Interviewer: What is the target?

Designer: It is a DUF1795 domain-containing protein from Planctomycetia. The site combines hydrophobic side chains on its strands, a neighbouring helix and loops rich in acidic residues.

Interviewer: Here is the target sequence: MNTFERDRIVIRYPTNWTVDEAEDPESGGWTVTVSSPDTAFFMMSLQPDARDPGDLADQTLEALKGEYKELDSEEVMETICGQPAIGFNADFLTVDTATNCRVRCMDTFAGPLLLLTQVSEYDREQNEPVLNAIIKSLNVDAE

And here is the starting design, a 91-residue minibinder: EETAFERLVAAFKAEPSPLMERFEDETEEEDGEERFQRYIRIMRQFNQAIVKIIVMLVSLRNRGGGGDDVDRLEEVVEEFREEREEMERRR

Backbone model:
Amino acid sequence: MNTFERDRIVIRYPTNWTVDEAEDPESGGWTVTVSSPDTAFFMMSLQPDARDPGDLADQTLEALKGEYKELDSEEVMETICGQPAIGFNADFLTVDTATNCRVRCMDTFAGPLLLLTQVSEYDREQNEPVLNAIIKSLNVDAE
Amino acid sequence: EETAFERLVAAFKAEPSPLMERFEDETEEEDGEERFQRYIRIMRQFNQAIVKIIVMLVSLRNRGGGGDDVDRLEEVVEEFREEREEMERRR
Repeated sequence: MNTFERDRIVIRYPTNWTVDEAEDPESGGWTVTVSSPDTAFFMMSLQPDARDPGDLADQTLEALKGEYKELDSEEVMETICGQPAIGFNADFLTVDTATNCRVRCMDTFAGPLLLLTQVSEYDREQNEPVLNAIIKSLNVDAE
Repeated sequence: EETAFERLVAAFKAEPSPLMERFEDETEEEDGEERFQRYIRIMRQFNQAIVKIIVMLVSLRNRGGGGDDVDRLEEVVEEFREEREEMERRR
């Protein structure tokens, strides 16, 4: 397992998954994507300029609906890393398969944090447990 | 000076599109099964790229003052959507 850490936020991920980072120096925000060898991926995005986790989740859902017109969604509230998280589960069709996308937003010391997982039905059995494990490894108060 | 978001936008708007360029380069002299498998791989990459762009759009809108950046990113999404539709017609 490899570790990603930034702004006291930590996740662990498989060594054969690849990491891509982007940052926005103007806001202090950043986005990390951890991609499987297939198309499944986990994304974590720190968005300091977002109003709050609920608004961030709503904005993200509306943007997804703009791209995937027949998207089905359901709101979800749960606890992640001991913190309240609010978001949604979404299902939509891509060209060749059904795709599941899960978004969870929460407060952190560094600001609102967006977590996203995406997996297609082709590799869901193999990769969804890995995505769940990455989320389970989340620590937002690491030192 | 160029932000990470501006670099991503530039990469997607580069001529030819990085995703479309890969598709065109790999389809020459392929048999039907190889072409179909390449098409599936490329379309999956499109989906991943679009979702990343969506998260960046949310970030830009929250930052404020980024109306031009939002318009540019929305144009990139439209270009990818059109490319996706074109590839679907070619399968």

How do they meet?

Designer: The binder's second helix lies across the site, with further contacts from the first and third. The structures, and each change's effect on binding, are computed rather than measured. Every trial makes substitutions in the best binder so far, called the parent.

Interviewer: What happens in the first trial, Ala4Gln+Phe5Tyr+Ile50Leu?

Designer: It is predicted to be tolerated, and the parent stays. In the first helix, Gln4 gains a hydrogen bond to the backbone of target Glu23, while position 5 has no lasting target contact with either ring. In the second, Leu50 rests against target Glu67 as isoleucine does. The added bond brings no net benefit in this combination.

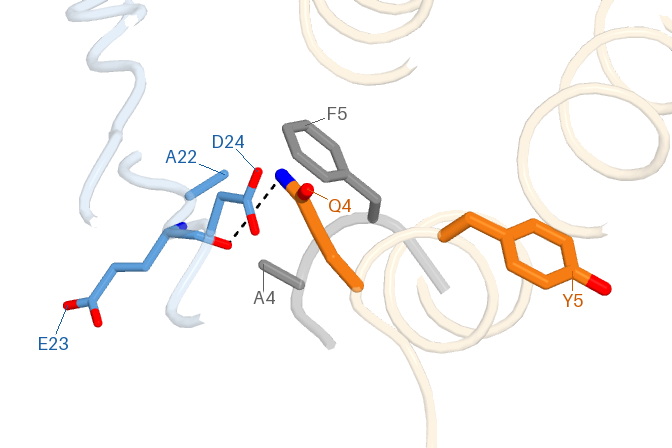
Ala4Gln and Phe5Tyr near target Ala22, Glu23 and Asp24, with old side chains gray, new ones orange and target residues blue. Only one of the repeated predictions is pictured each time, with dashes for its possible hydrogen bonds; a bond that most other predictions lack is treated as absent in the text.

Interviewer: And Val51Ile+Arg81Pro+Glu88Pro?

Designer: That is predicted to be severely damaging, and the binder cannot be placed reliably. In the parent, Val51 touches target Phe41 and Leu116, and Arg81 forms a salt bridge with target Glu67. Proline lacks the backbone hydrogen a helix needs, so the prolines may disrupt the third helix, though no substitution can be blamed alone.

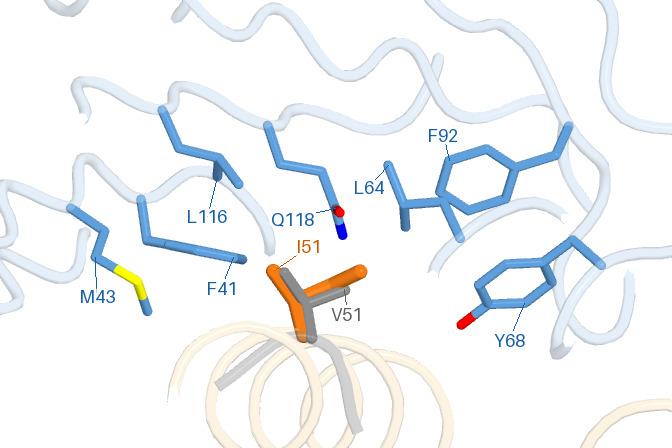
Val51Ile among target residues including Phe41, Met43 and Leu116.

Interviewer: What about Asn47Gln+Ile50Gly+Ile54Tyr, all in the second helix?

Designer: This set is also predicted to be very damaging, with no dependable bound arrangement. The parent's Asn47 hydrogen-bonds to target Tyr68, and both isoleucines lie against the target helix around Glu67. Glycine may destabilize the binder's helix, and the larger replacements may not fit.

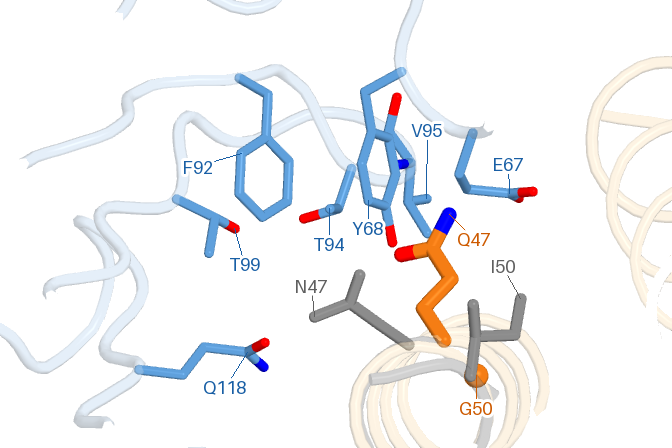
Asn47Gln and Ile50Gly near target Glu67, Tyr68 and Thr94.

Interviewer: How does Met56Arg fare?

Designer: It is predicted to be advantageous and is carried forward. Methionine at this second-helix position has no steady partner, whereas arginine hydrogen-bonds to the backbone of target Glu23 and lies against target Asp24. Binder Ser59 also gains a hydrogen bond to that aspartate. A long, positive side chain probably suits this acidic edge, even though binder Glu15 now sits near the like charge of target Asp20.

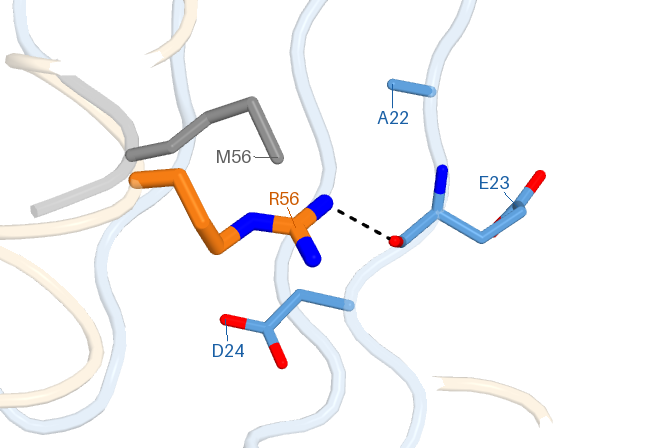
Met56Arg beside target Ala22, Glu23 and Asp24.

Interviewer: On that parent, what does Val55Ala+Ser59Thr+Glu88Ala do?

Designer: The combination is predicted to be strongly damaging and yields no trustworthy complex. In the parent's second helix, Val55 touches target Met43 and Ser59 bonds to target Asp24, while Glu88, in the third, only grazes target Val95. Shrinking the valine may remove useful packing, but the effects cannot be separated.

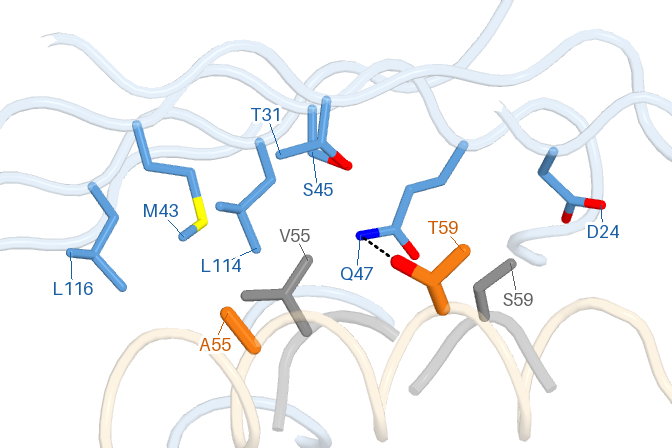
Val55Ala and Ser59Thr near target Asp24, Met43 and Gln47.

Interviewer: What about Met43Phe in the binder's second helix?

Designer: That is predicted to be highly damaging. Both side chains touch target Val95, which binder Glu88 now meets too, and binder Arg56 loses its backbone bond to target Glu23. The rigid ring might shift how the binder sits, but the local contacts do not explain so large a loss.

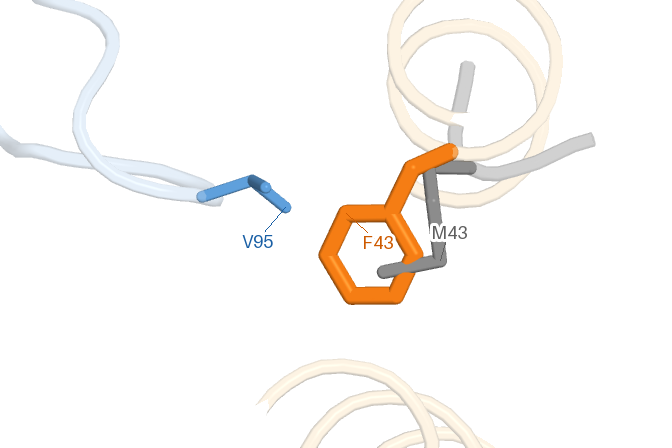
Met43Phe next to target Val95.

Interviewer: And its neighbour, Arg44Lys?

Designer: Lysine is predicted to be tolerated, leaving the parent unchanged. Arginine leans on target Thr39, while lysine hydrogen-bonds to the backbones of target Ser36 and Asp38. Either positive side chain seems to suit this loop.

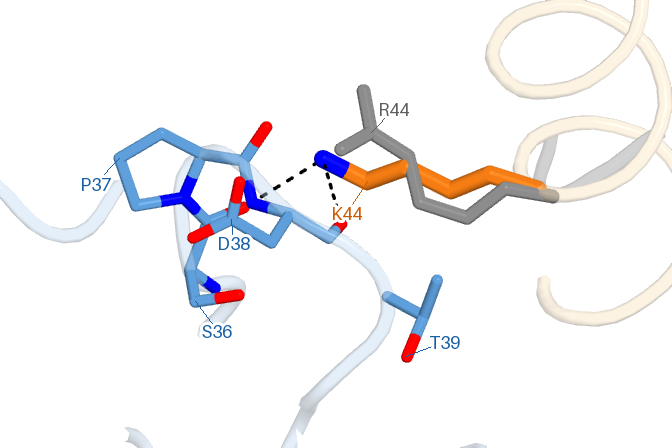
Arg44Lys beside target Ser36, Pro37, Asp38 and Thr39.

Interviewer: What comes of Val55Gln+Arg63Asn+Arg81Asn?

Designer: Together they are predicted to be severely damaging. Gln55 adds hydrogen bonds to target Gln47 and Thr60, but replacing the arginines removes salt bridges to target Asp24, Glu26 and Glu67, although Asn81 still hydrogen-bonds to the last. Lost charge pairing could be responsible, as could a polar amide beside hydrophobic target Met43 and Leu114.

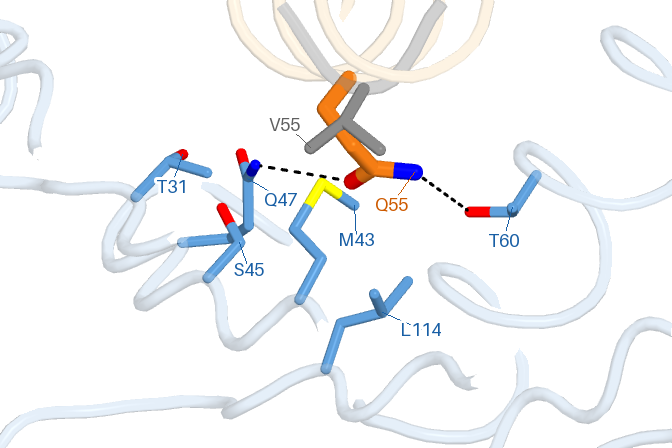
Val55Gln among target Met43, Gln47, Thr60 and Leu114.

Interviewer: What does Ala10Ile do in the first helix?

Designer: It is predicted to be damaging. Neither residue holds a contact with the target, so the interface offers no clear explanation. Isoleucine favors helices less than alanine and may crowd the binder's own fold.

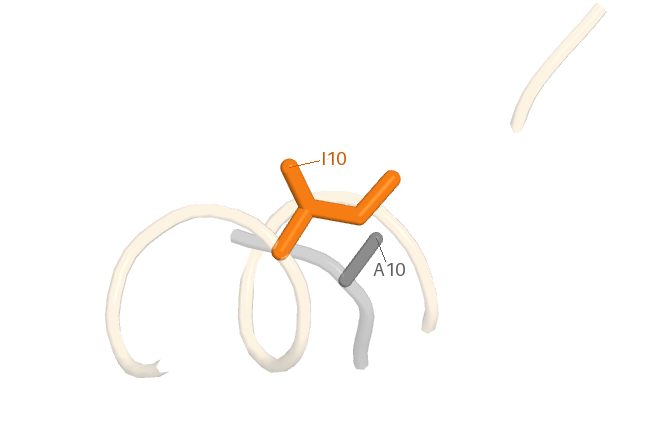
Ala10Ile, with no target residue close enough to draw.

Interviewer: How about Val51Tyr?

Designer: This trial is predicted to be tolerated, and valine stays. Tyrosine keeps the contacts with target Phe41 and Leu116, reaches target Met43, Leu64 and Tyr68, and hydrogen-bonds to target Gln118. There appears to be room for a ring, but losses elsewhere, such as binder Ile40 leaving target Val95, may offset the gain.

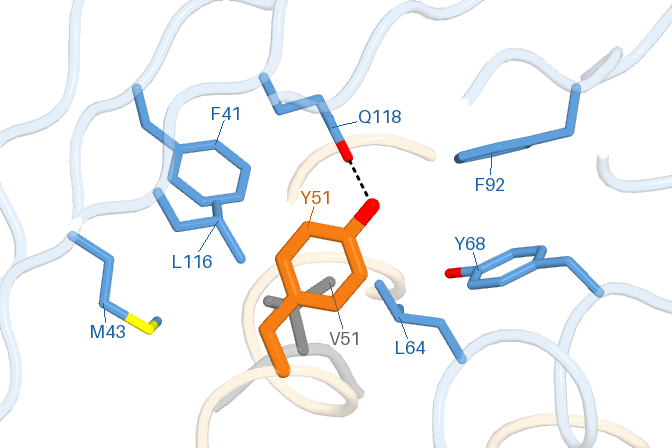
Val51Tyr among target Phe41, Tyr68, Leu116 and Gln118.

Interviewer: And Asn62Tyr, near the end of the second helix?

Designer: Here tyrosine is predicted to be damaging. It still touches target Asp49 and Ala50 and adds hydrogen bonds to target Asp55 and the Leu56 backbone, but gives up asparagine's bond to target Gln59. The small amide may fit this spot better, despite reaching less of the target.

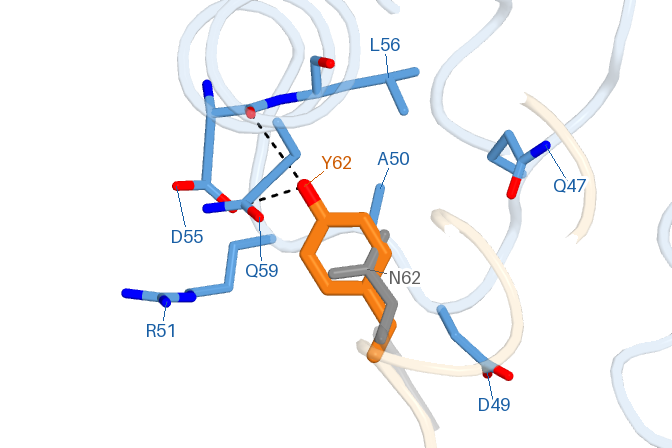
Asn62Tyr near target Asp49, Ala50, Asp55, Leu56 and Gln59.

Interviewer: What happens with Met43Phe+Arg81His+Arg91Phe?

Designer: They are predicted to be very damaging. His81 replaces a salt bridge to target Glu67 with a hydrogen bond, and binder Arg84 loses its bridge there too. At the binder's tail, Phe91 gives up arginine's pairing with target Asp96. Since Met43Phe does badly alone, the cost of these lost bridges is uncertain.

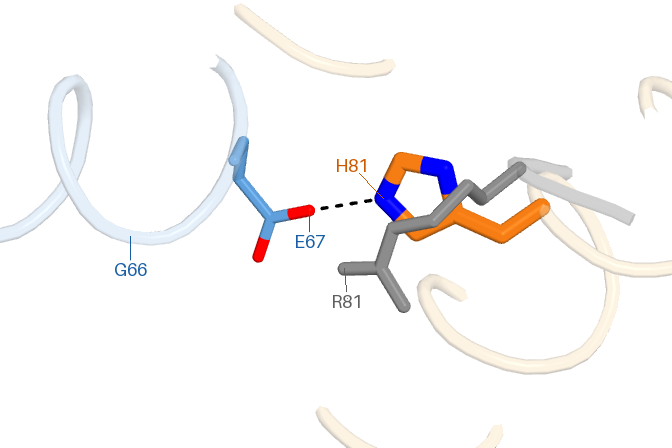
Arg81His beside target Gly66 and Glu67.

Interviewer: And with Ile40Leu+Arg56Glu+Arg91His?

Designer: That set is predicted to be strongly damaging as well. Position 40 shifts from target Val95 to Asp96, while His91 loses the salt bridge to that aspartate. Glu56 bonds to target Thr31 in place of arginine's contacts with target Glu23 and Asp24. Removing positive charge opposite an acidic surface is a plausible shared cause.

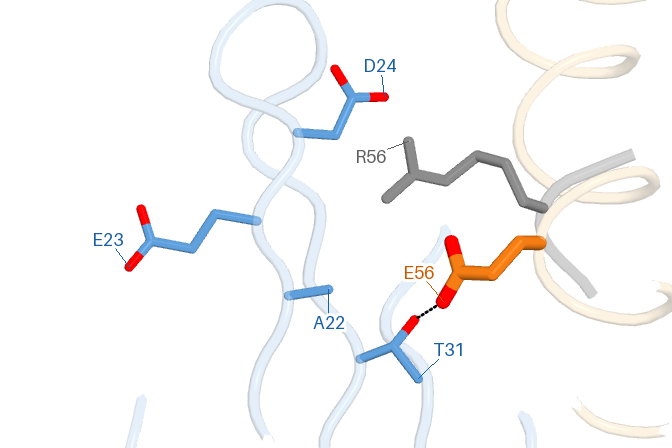
Arg56Glu near target Ala22, Glu23, Asp24 and Thr31.

Interviewer: What does Arg91Glu do by itself?

Designer: It is predicted to be severely damaging. The salt bridge to target Asp96 disappears and glutamate finds no stable partner, plausibly because like charges repel. The distant hydrogen bonds from binder Arg56 and Ser59 also go, suggesting that the tail helps position the whole binder.

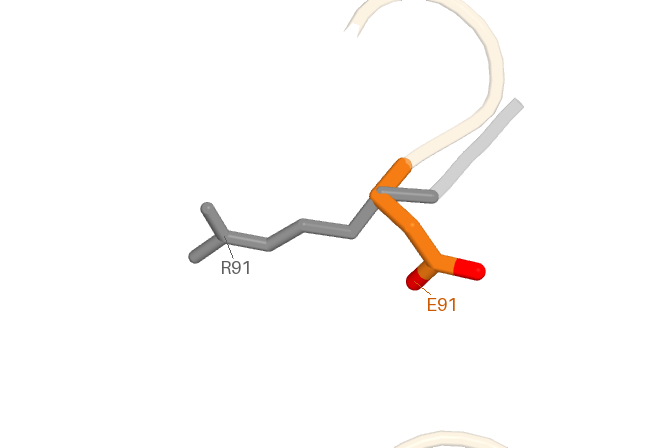
Arg91Glu with the old binder laid onto the new pose and no target residue near enough to draw.

Interviewer: How does Val55Phe fare?

Designer: Phenylalanine is predicted to be advantageous and joins Arg56 in the parent. Where valine touches target Met43, the ring also reaches target Thr31, Ser45, Leu114 and Leu116, and its backbone hydrogen-bonds to target Gln47. Elsewhere, binder Tyr39 gains a bond to target Asp96, while binder Ile40 and Met43 leave target Val95. A large nonpolar side chain probably covers the strands better, consistent with the poor results of the combinations containing alanine or glutamine here.

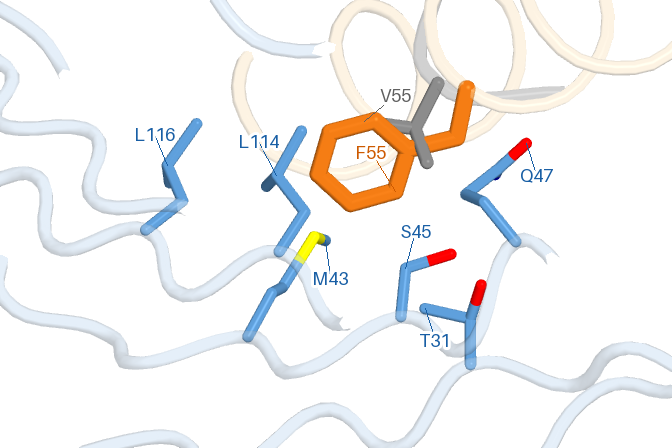
Val55Phe among target Thr31, Met43, Ser45, Gln47, Leu114 and Leu116.

Interviewer: What about Pro18Arg+Lys52Glu+Val58Ile?

Designer: The trio is predicted to be highly advantageous, and all are kept. In the second helix, Ile58 retains valine's contact with target Gln59 and adds target Thr60. Glu52 loses lysine's salt bridge to target Asp20 and only brushes target Ala22 and Met43. Position 18 has no consistent target contact either way, though replacing proline may steady the first helix. The contacts do not account for a gain this large, and no single substitution can take the credit.

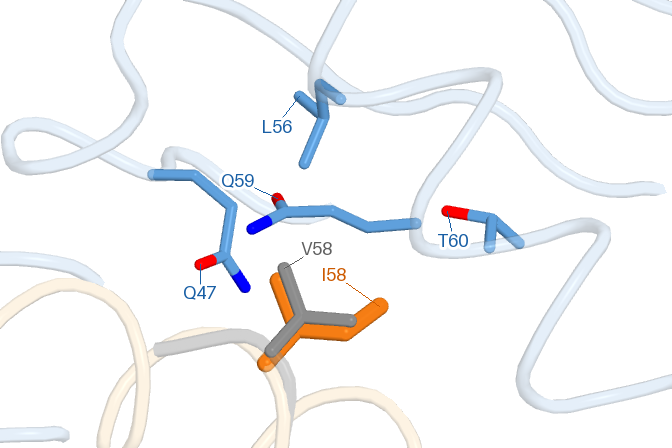
Val58Ile near target Gln47, Leu56, Gln59 and Thr60.

Interviewer: Which design is best overall?

Designer: The one carrying Pro18Arg+Lys52Glu+Val55Phe+Met56Arg+Val58Ile. It is predicted to bind far better than the starting design, with a confidently modelled interface.

Its sequence is: EETAFERLVAAFKAEPSRLMERFEDETEEEDGEERFQRYIRIMRQFNQAIVEIIFRLISLRNRGGGGDDVDRLEEVVEEFREEREEMERRR

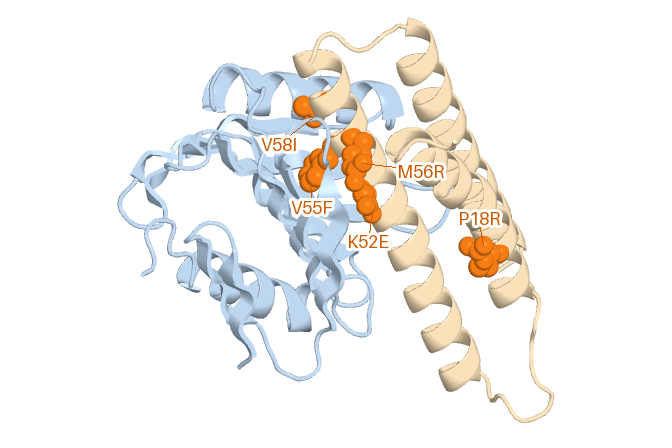
The whole final complex, with the target pale blue, the binder pale orange and side chains that differ from the start as orange spheres.

Interviewer: So what does this target want from a binder?

Designer: The predictions favor a helix with a hydrophobic centre. Binder Phe55 covers target Met43, Leu114 and Leu116, and position 51 meets target Phe41, with valine or tyrosine serving about equally. Binder Ile54 and Ile58 lie against the target helix, though Ile58 is supported only together with Arg18 and Glu52.

Around that centre, they favor positive side chains facing acidic patches: binder Arg56 at target Glu23 and Asp24, binder Arg91 at target Asp96, and arginine or lysine at position 44. Binder Arg63 and Arg81 pair with target Glu26 and Glu67, although their value is inferred only from combined substitutions. At position 62, asparagine bonded to target Gln59 is preferred to tyrosine.

In the binder, the predictions argue against glutamate at 91, phenylalanine at 43 and isoleucine at 10. Less directly, they disfavor introducing proline or glycine into the contacting helices, a small or polar residue at 55, or an acid at 56. Extra contacts alone do not ensure a predicted gain, and the clearest gains from single substitutions come from matching the surface, with a ring over the hydrophobic strands and an arginine at the acidic edge.